# Side-chain replacements in a minibinder against a DUF4251 protein

The binder covered a surface of the DUF4251 domain-containing protein from Mucilaginibacter built mainly of strands, where aromatic and aliphatic side chains lay among charged ones.

Target sequence: MKHLLLTALLFCFASTGFAQTNLISYDDLSYLLHNNINKADTFFTAKGHTLVKKDEKKNLRNYSLKIPGGTYVNTNVRVDGRRMYVEMETNELAQYNMIYNSISQYLDKESATPDVQTFTVKDLGVIYVMVNDAVPYNPIRREYTIRIVANKGITAYN

Starting binder, 63 residues: MSRAERRRRAYAIILEHMIRAGWTVDEAVSVVSDDVSEEEAREYRRYLEEVDAEVRRRRARRQ

The two are predicted to dock like this:
Amino acid sequence: MKHLLLTALLFCFASTGFAQTNLISYDDLSYLLHNNINKADTFFTAKGHTLVKKDEKKNLRNYSLKIPGGTYVNTNVRVDGRRMYVEMETNELAQYNMIYNSISQYLDKESATPDVQTFTVKDLGVIYVMVNDAVPYNPIRREYTIRIVANKGITAYN
Amino acid sequence: MSRAERRRRAYAIILEHMIRAGWTVDEAVSVVSDDVSEEEAREYRRYLEEVDAEVRRRRARRQ
């Protein structure tokens, strides 16, 4: 009896830790933005995301993570010239909170509107956060969009 | 206010900010191209070309 309970508890803790390691942290974003887009495949794969689309002409790659319980994280990475754009769409609250809690101090209150919050993050660039209801009559699963416009030339040094 | 109107205002804010930060009109429009209709993309492009022109005029006056 005690061994089954201990085993079950260990399994629960391990599962929770594994799910959080698949999410994209602020430090993960910093790594991505300060590295060549060619490293994106290895980075996202190591985090458990799957390459869904690669468009060499647009220098664009789309990655998807499906999370047990029916939530997701979709990340679009694009380089145009010497500027990187990262767009993350997710309905996973833990993913949203992980990023938002790391950047909340950088809120540009003068630019804030009901539709878009703007964050000026010196080491990354400008981050735009939108919160959208998935269904007007059922707001339990909100969709969050986090868009990062990297500082000019950030990827040119790599 | 509708979800579509809220989204449209948010995109206008983001795209204009990108132009003023030095992105080209083509780069800015491409950010939303998967989320908007072709007609909406053309409307954003027209607006952003006006913003871009204004930015260029301001830079010329300072010289």

The binder met this surface with its first two helices and the loop between them. All structures and effects on binding were predicted by a model, and none was measured. Each step modified the current lead, the best design up to that point, and was compared with it.

## The first helix and neighboring contacts

Step 1 replaced I with K at position 14, in the first helix, and S with I at position 30, in the second. I14 had packed against target V116 and Y128, and S30 had made a backbone hydrogen bond with target R78. The variant scored below the lead and could not be placed reliably. Burying a charge at 14 may have been costly, although the two effects were not separable.

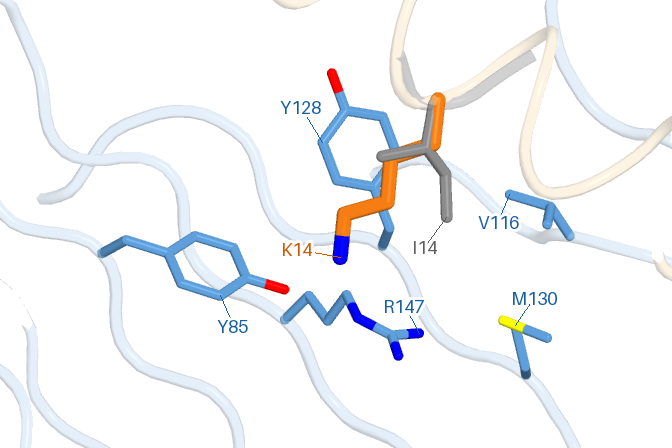
I to K at position 14, overlaid on the earlier pose near target V116, Y128 and M130, with the old side chain gray, the new one orange and target residues blue. Dashes in these pictures mark polar contacts in a single prediction; the text counts only contacts that most of the models share.

Step 2 changed R to I at position 7, A to D at 10 and I to F at 14. R7 had no stable partner, A10 rested on target D115, V116 and M130, and I14 on V116 and Y128. This combination underperformed in silico, and its pose was uncertain. Repulsion between the new aspartate and target D115 was one possible cause.

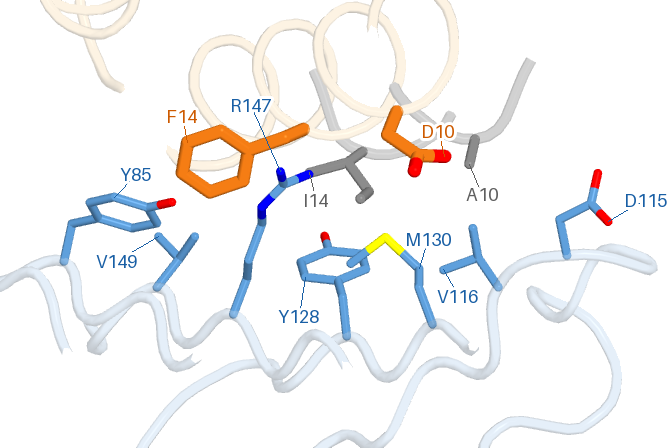
I to F at position 14 and A to D at 10, with target D115, V116, Y128 and M130.

Step 3 made only the I to F replacement at position 14, against target V116 and Y128. By the model, the variant was less likely to bind, and no dependable pose emerged. Hydrophobicity alone was apparently insufficient, perhaps because the ring fitted poorly in the space isoleucine had filled.

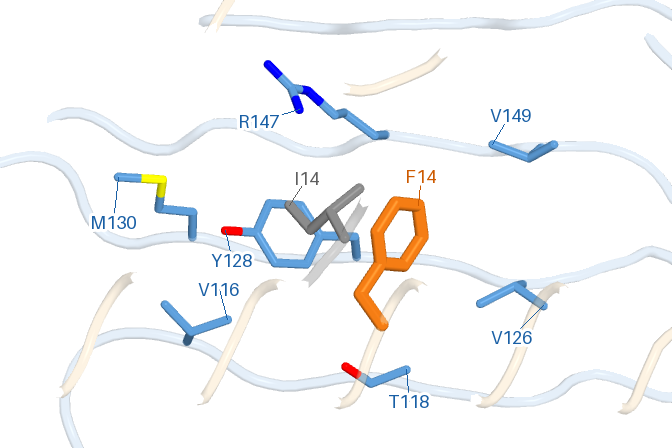
I to F at position 14, with target V116, Y128 and M130.

Step 4 exchanged R for K at position 6, where arginine packed on target D115 and formed a salt bridge with it. The variant scored level with the lead, which was retained. Lysine kept the packing but not the bridge, and binder D35 lost its bridge to target R147, suggesting that neither ion pair was essential.

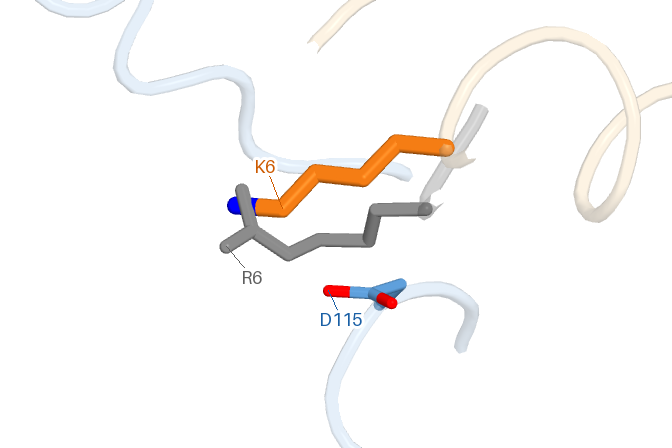
R to K at position 6, beside target D115.

Step 5 replaced I with R at position 14, the contact with target V116 and Y128. It underperformed in silico and left the binder's placement unresolved. A long, charged side chain probably suited this nonpolar patch poorly.

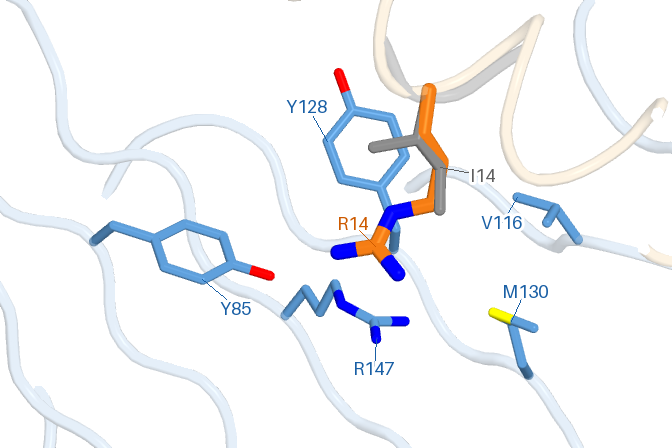
I to R at position 14, overlaid on the earlier pose near target V116, Y128 and M130.

## Contacts across the strands

Step 6 changed Y to R at position 11, H to F at 17 and V to F at 31. Y11 had packed on target M130 and R147, hydrogen bonding to the latter. H17 had packed on target V126 and Y128, hydrogen bonding to the tyrosine, and V31 lay against target Y85. The design scored below the lead, with no trustworthy pose. Charge repulsion near R147, lost hydrogen bonds or crowding could each have contributed.

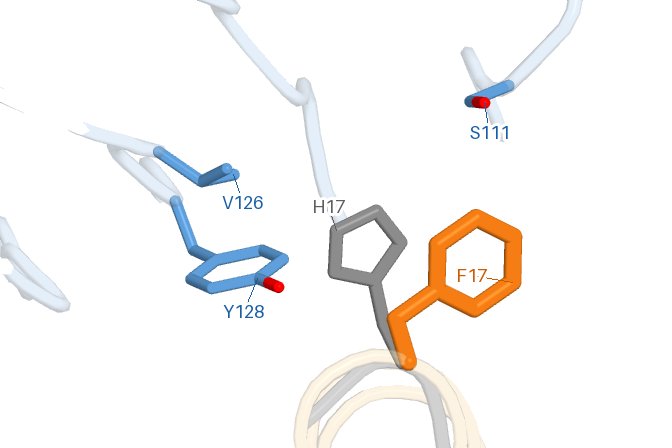
H to F at position 17, overlaid on the earlier pose near target S111, V126 and Y128.

Step 7 combined A to K at position 10, against target D115, V116 and M130, with E to D at 27, which only grazed target D80 and R83. The model rated binding less likely and did not settle on a pose. Lysine's charge may have been unwelcome beside V116 and M130, but it was not tested alone.

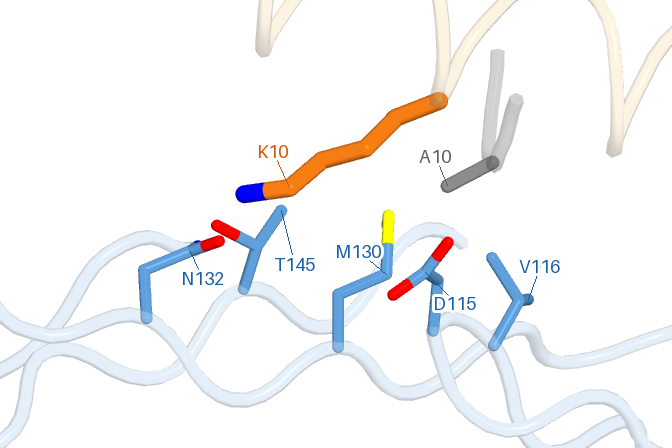
A to K at position 10, with target D115, V116, M130 and N132.

Step 8 replaced R with K at position 6, M with A at 18 and V with L at 31, residues that had contacted target D115, V149 and Y85, respectively. Predicted binding was essentially unchanged, and the lead stood. K6 and A18 made only marginal contact, while L31 kept Y85, reached V149 and made a backbone hydrogen bond with R147. Binder E27 also paired with target K152, so gains may have offset losses.

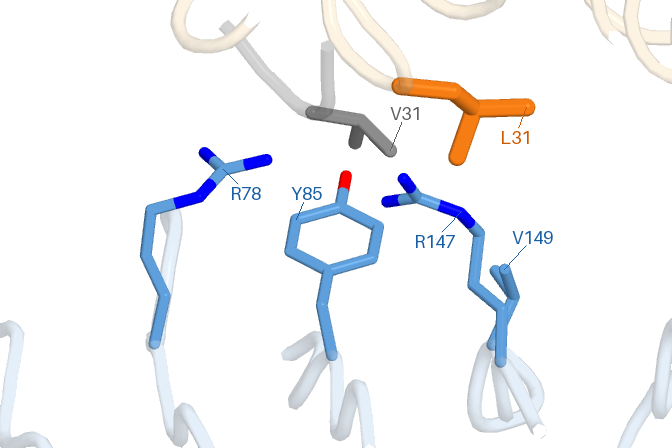
V to L at position 31, with target Y85, R147 and V149.

Step 9 changed H to I at position 17, against target V126 and Y128, and W to L at loop position 23, against target R83 and V149. The pair underperformed in silico and yielded no reliable complex. As in step 6, histidine's hydrogen-bonding ring had been removed, though the loss of an aromatic at 23 could equally have mattered.

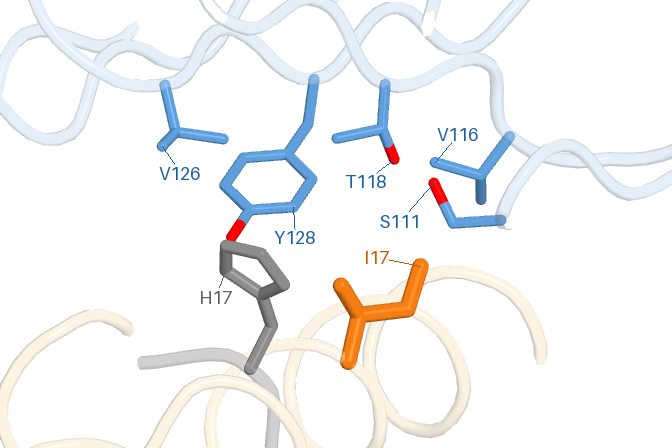
H to I at position 17, with target S111, V126 and Y128.

## The area around target M130

Step 10 replaced R with A at position 7, which lacked a persistent contact. The variant scored about the same as the lead and was not adopted. A7 brushed target M130, binder I14 gained packing on target R147, and binder D35 lost its salt bridge there. The arginine seemed dispensable in this design.

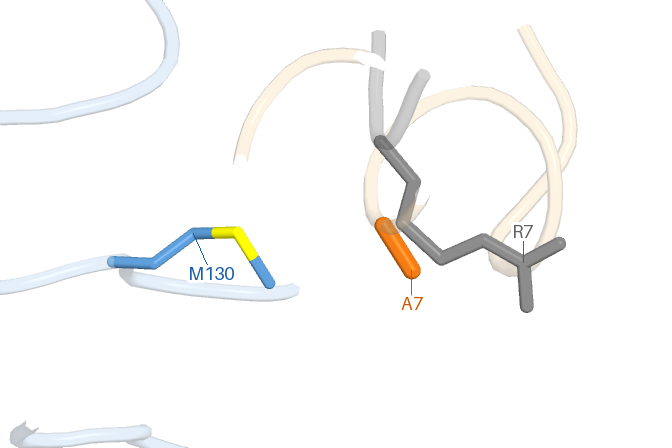
R to A at position 7, near target M130.

Step 11 replaced I with N at position 14, on target V116 and Y128. The model judged it less likely to bind and could not position it with confidence. Charged, aromatic and neutral polar residues had now all fared worse here, pointing to a preference for a compact aliphatic side chain.

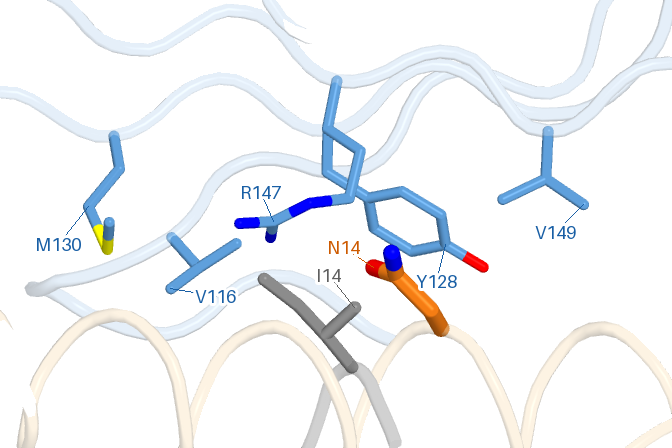
I to N at position 14, with target V116, Y128 and M130.

Step 12 changed A to S at position 10, on target D115, V116 and M130, and S to Q at 30, whose backbone bonded to target R78. Performance in silico matched the lead, which stayed in place. S10 packed only on M130, while Q30 kept the backbone bond and added a hydrogen bond to R78, possibly in compensation.

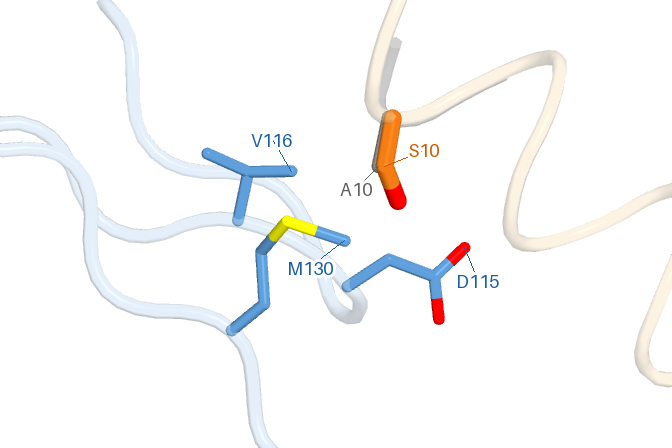
A to S at position 10, with target D115, V116 and M130.

Step 13 replaced A with Q at position 10, again at target D115, V116 and M130. The variant scored far above the lead and succeeded it. Glutamine preserved that packing and hydrogen bonded to target N132, while binder I14 gained contact with M130. Its neutral amide probably reached a partner too distant for alanine or serine, without the charge of aspartate or lysine.

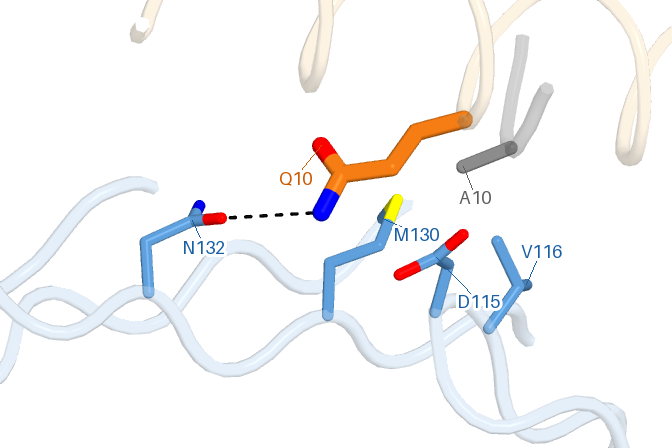
A to Q at position 10, with target D115, V116, M130 and N132.

## The second helix and connecting loop

Step 14 changed R to I at position 3, Y to T at 11 and S to V at 30. R3 had formed a salt bridge with target E143, Y11 had packed on and hydrogen bonded to target R147, and S30 had bonded to target R78 through the backbone. The design outperformed the lead in silico, and all three replacements were carried forward. I3 packed on target A134, V30 packed on target R78, D80 and Y85, and T11 had no lasting contact. Binder R6, Q10 and E27 also gained hydrogen bonds. Added packing may have outweighed the lost interactions, but no replacement could be credited individually.

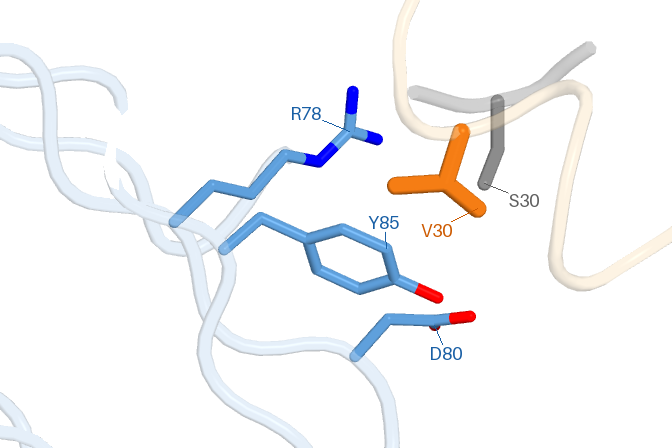
S to V at position 30, with target R78, D80 and Y85.

Step 15 replaced T with N at position 11, which was out of steady contact, and W with F at 23, which packed on target R83, V126 and V149. By the model, this variant was more likely to bind, and it became the current lead. F23 kept the same partners and N11 only skimmed target R147. Binder I14 regained packing on target V116, lost in the previous step, while R6 and Q10 lost interactions with target D115. These shifts did not clearly explain the gain.

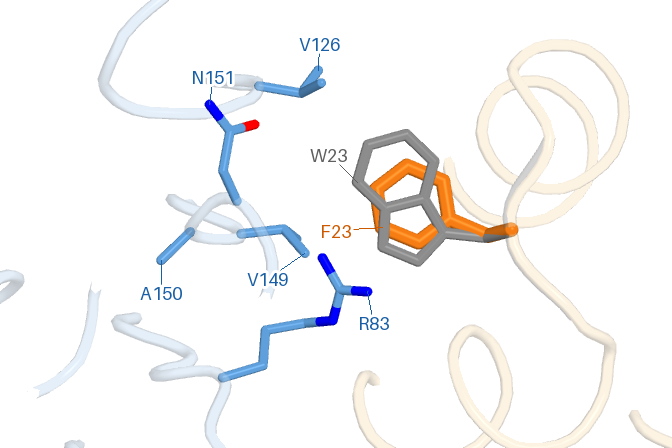
W to F at position 23, with target R83, V126 and V149.

Step 16 changed D to F at position 34 and, in the third helix, A to R at 41 and R to A at 56. D34 had formed salt bridges with target K58 and R78 and packed on L60 and R78, whereas the other two had no stable contacts. The variant scored below the lead and was discarded. F34 packed on target L60, N76, R78, Y85 and E87, while positions 41 and 56 stayed off the interface. Broader packing apparently did not repay the lost salt bridges, although effects on the binder's fold could not be excluded.

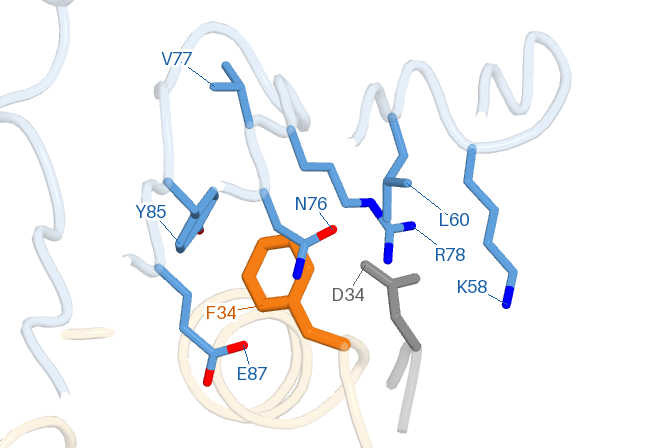
D to F at position 34, with target K58, L60, R78 and Y85.

## The resulting interface

The best design came from step 15 and carried I3, Q10, N11, F23 and V30. It scored far above the starting binder, with a confidently predicted interface.

Final sequence: MSIAERRRRQNAIILEHMIRAGFTVDEAVVVVSDDVSEEEAREYRRYLEEVDAEVRRRRARRQ

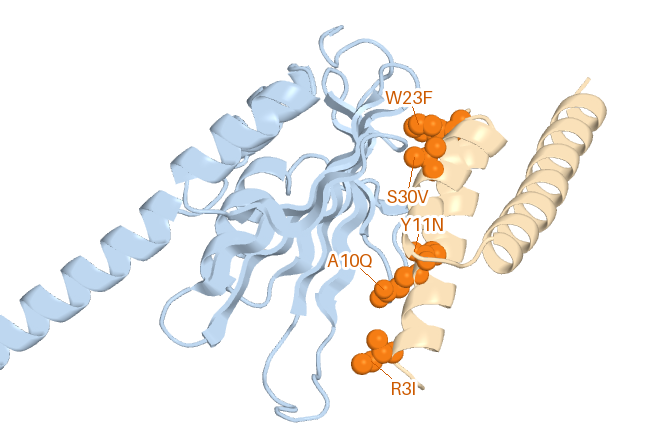
The final complex, with the target pale blue, the binder pale orange and side chains that differ from the start shown as orange spheres.

The predictions favored a nonpolar center bordered by well-placed polar groups. The clearest preferences were isoleucine at binder position 14, against target V116, Y128 and M130, and glutamine at 10, reaching target N132. Evidence from combined replacements also supported histidine at 17, bonded to target S111 and Y128; an aromatic at 23, on target R83, V126 and V149; valine at 30, near target Y85; and aspartate at 34, facing target K58 and R78. Binder positions 6 and 7 tolerated the single replacements tried, and tyrosine was not required at 11.

The predictions argued against charged, polar or aromatic residues at 14 and, less firmly, against charge at 10, a purely hydrophobic side chain at 17, or trading the salt bridges at 34 for bulk.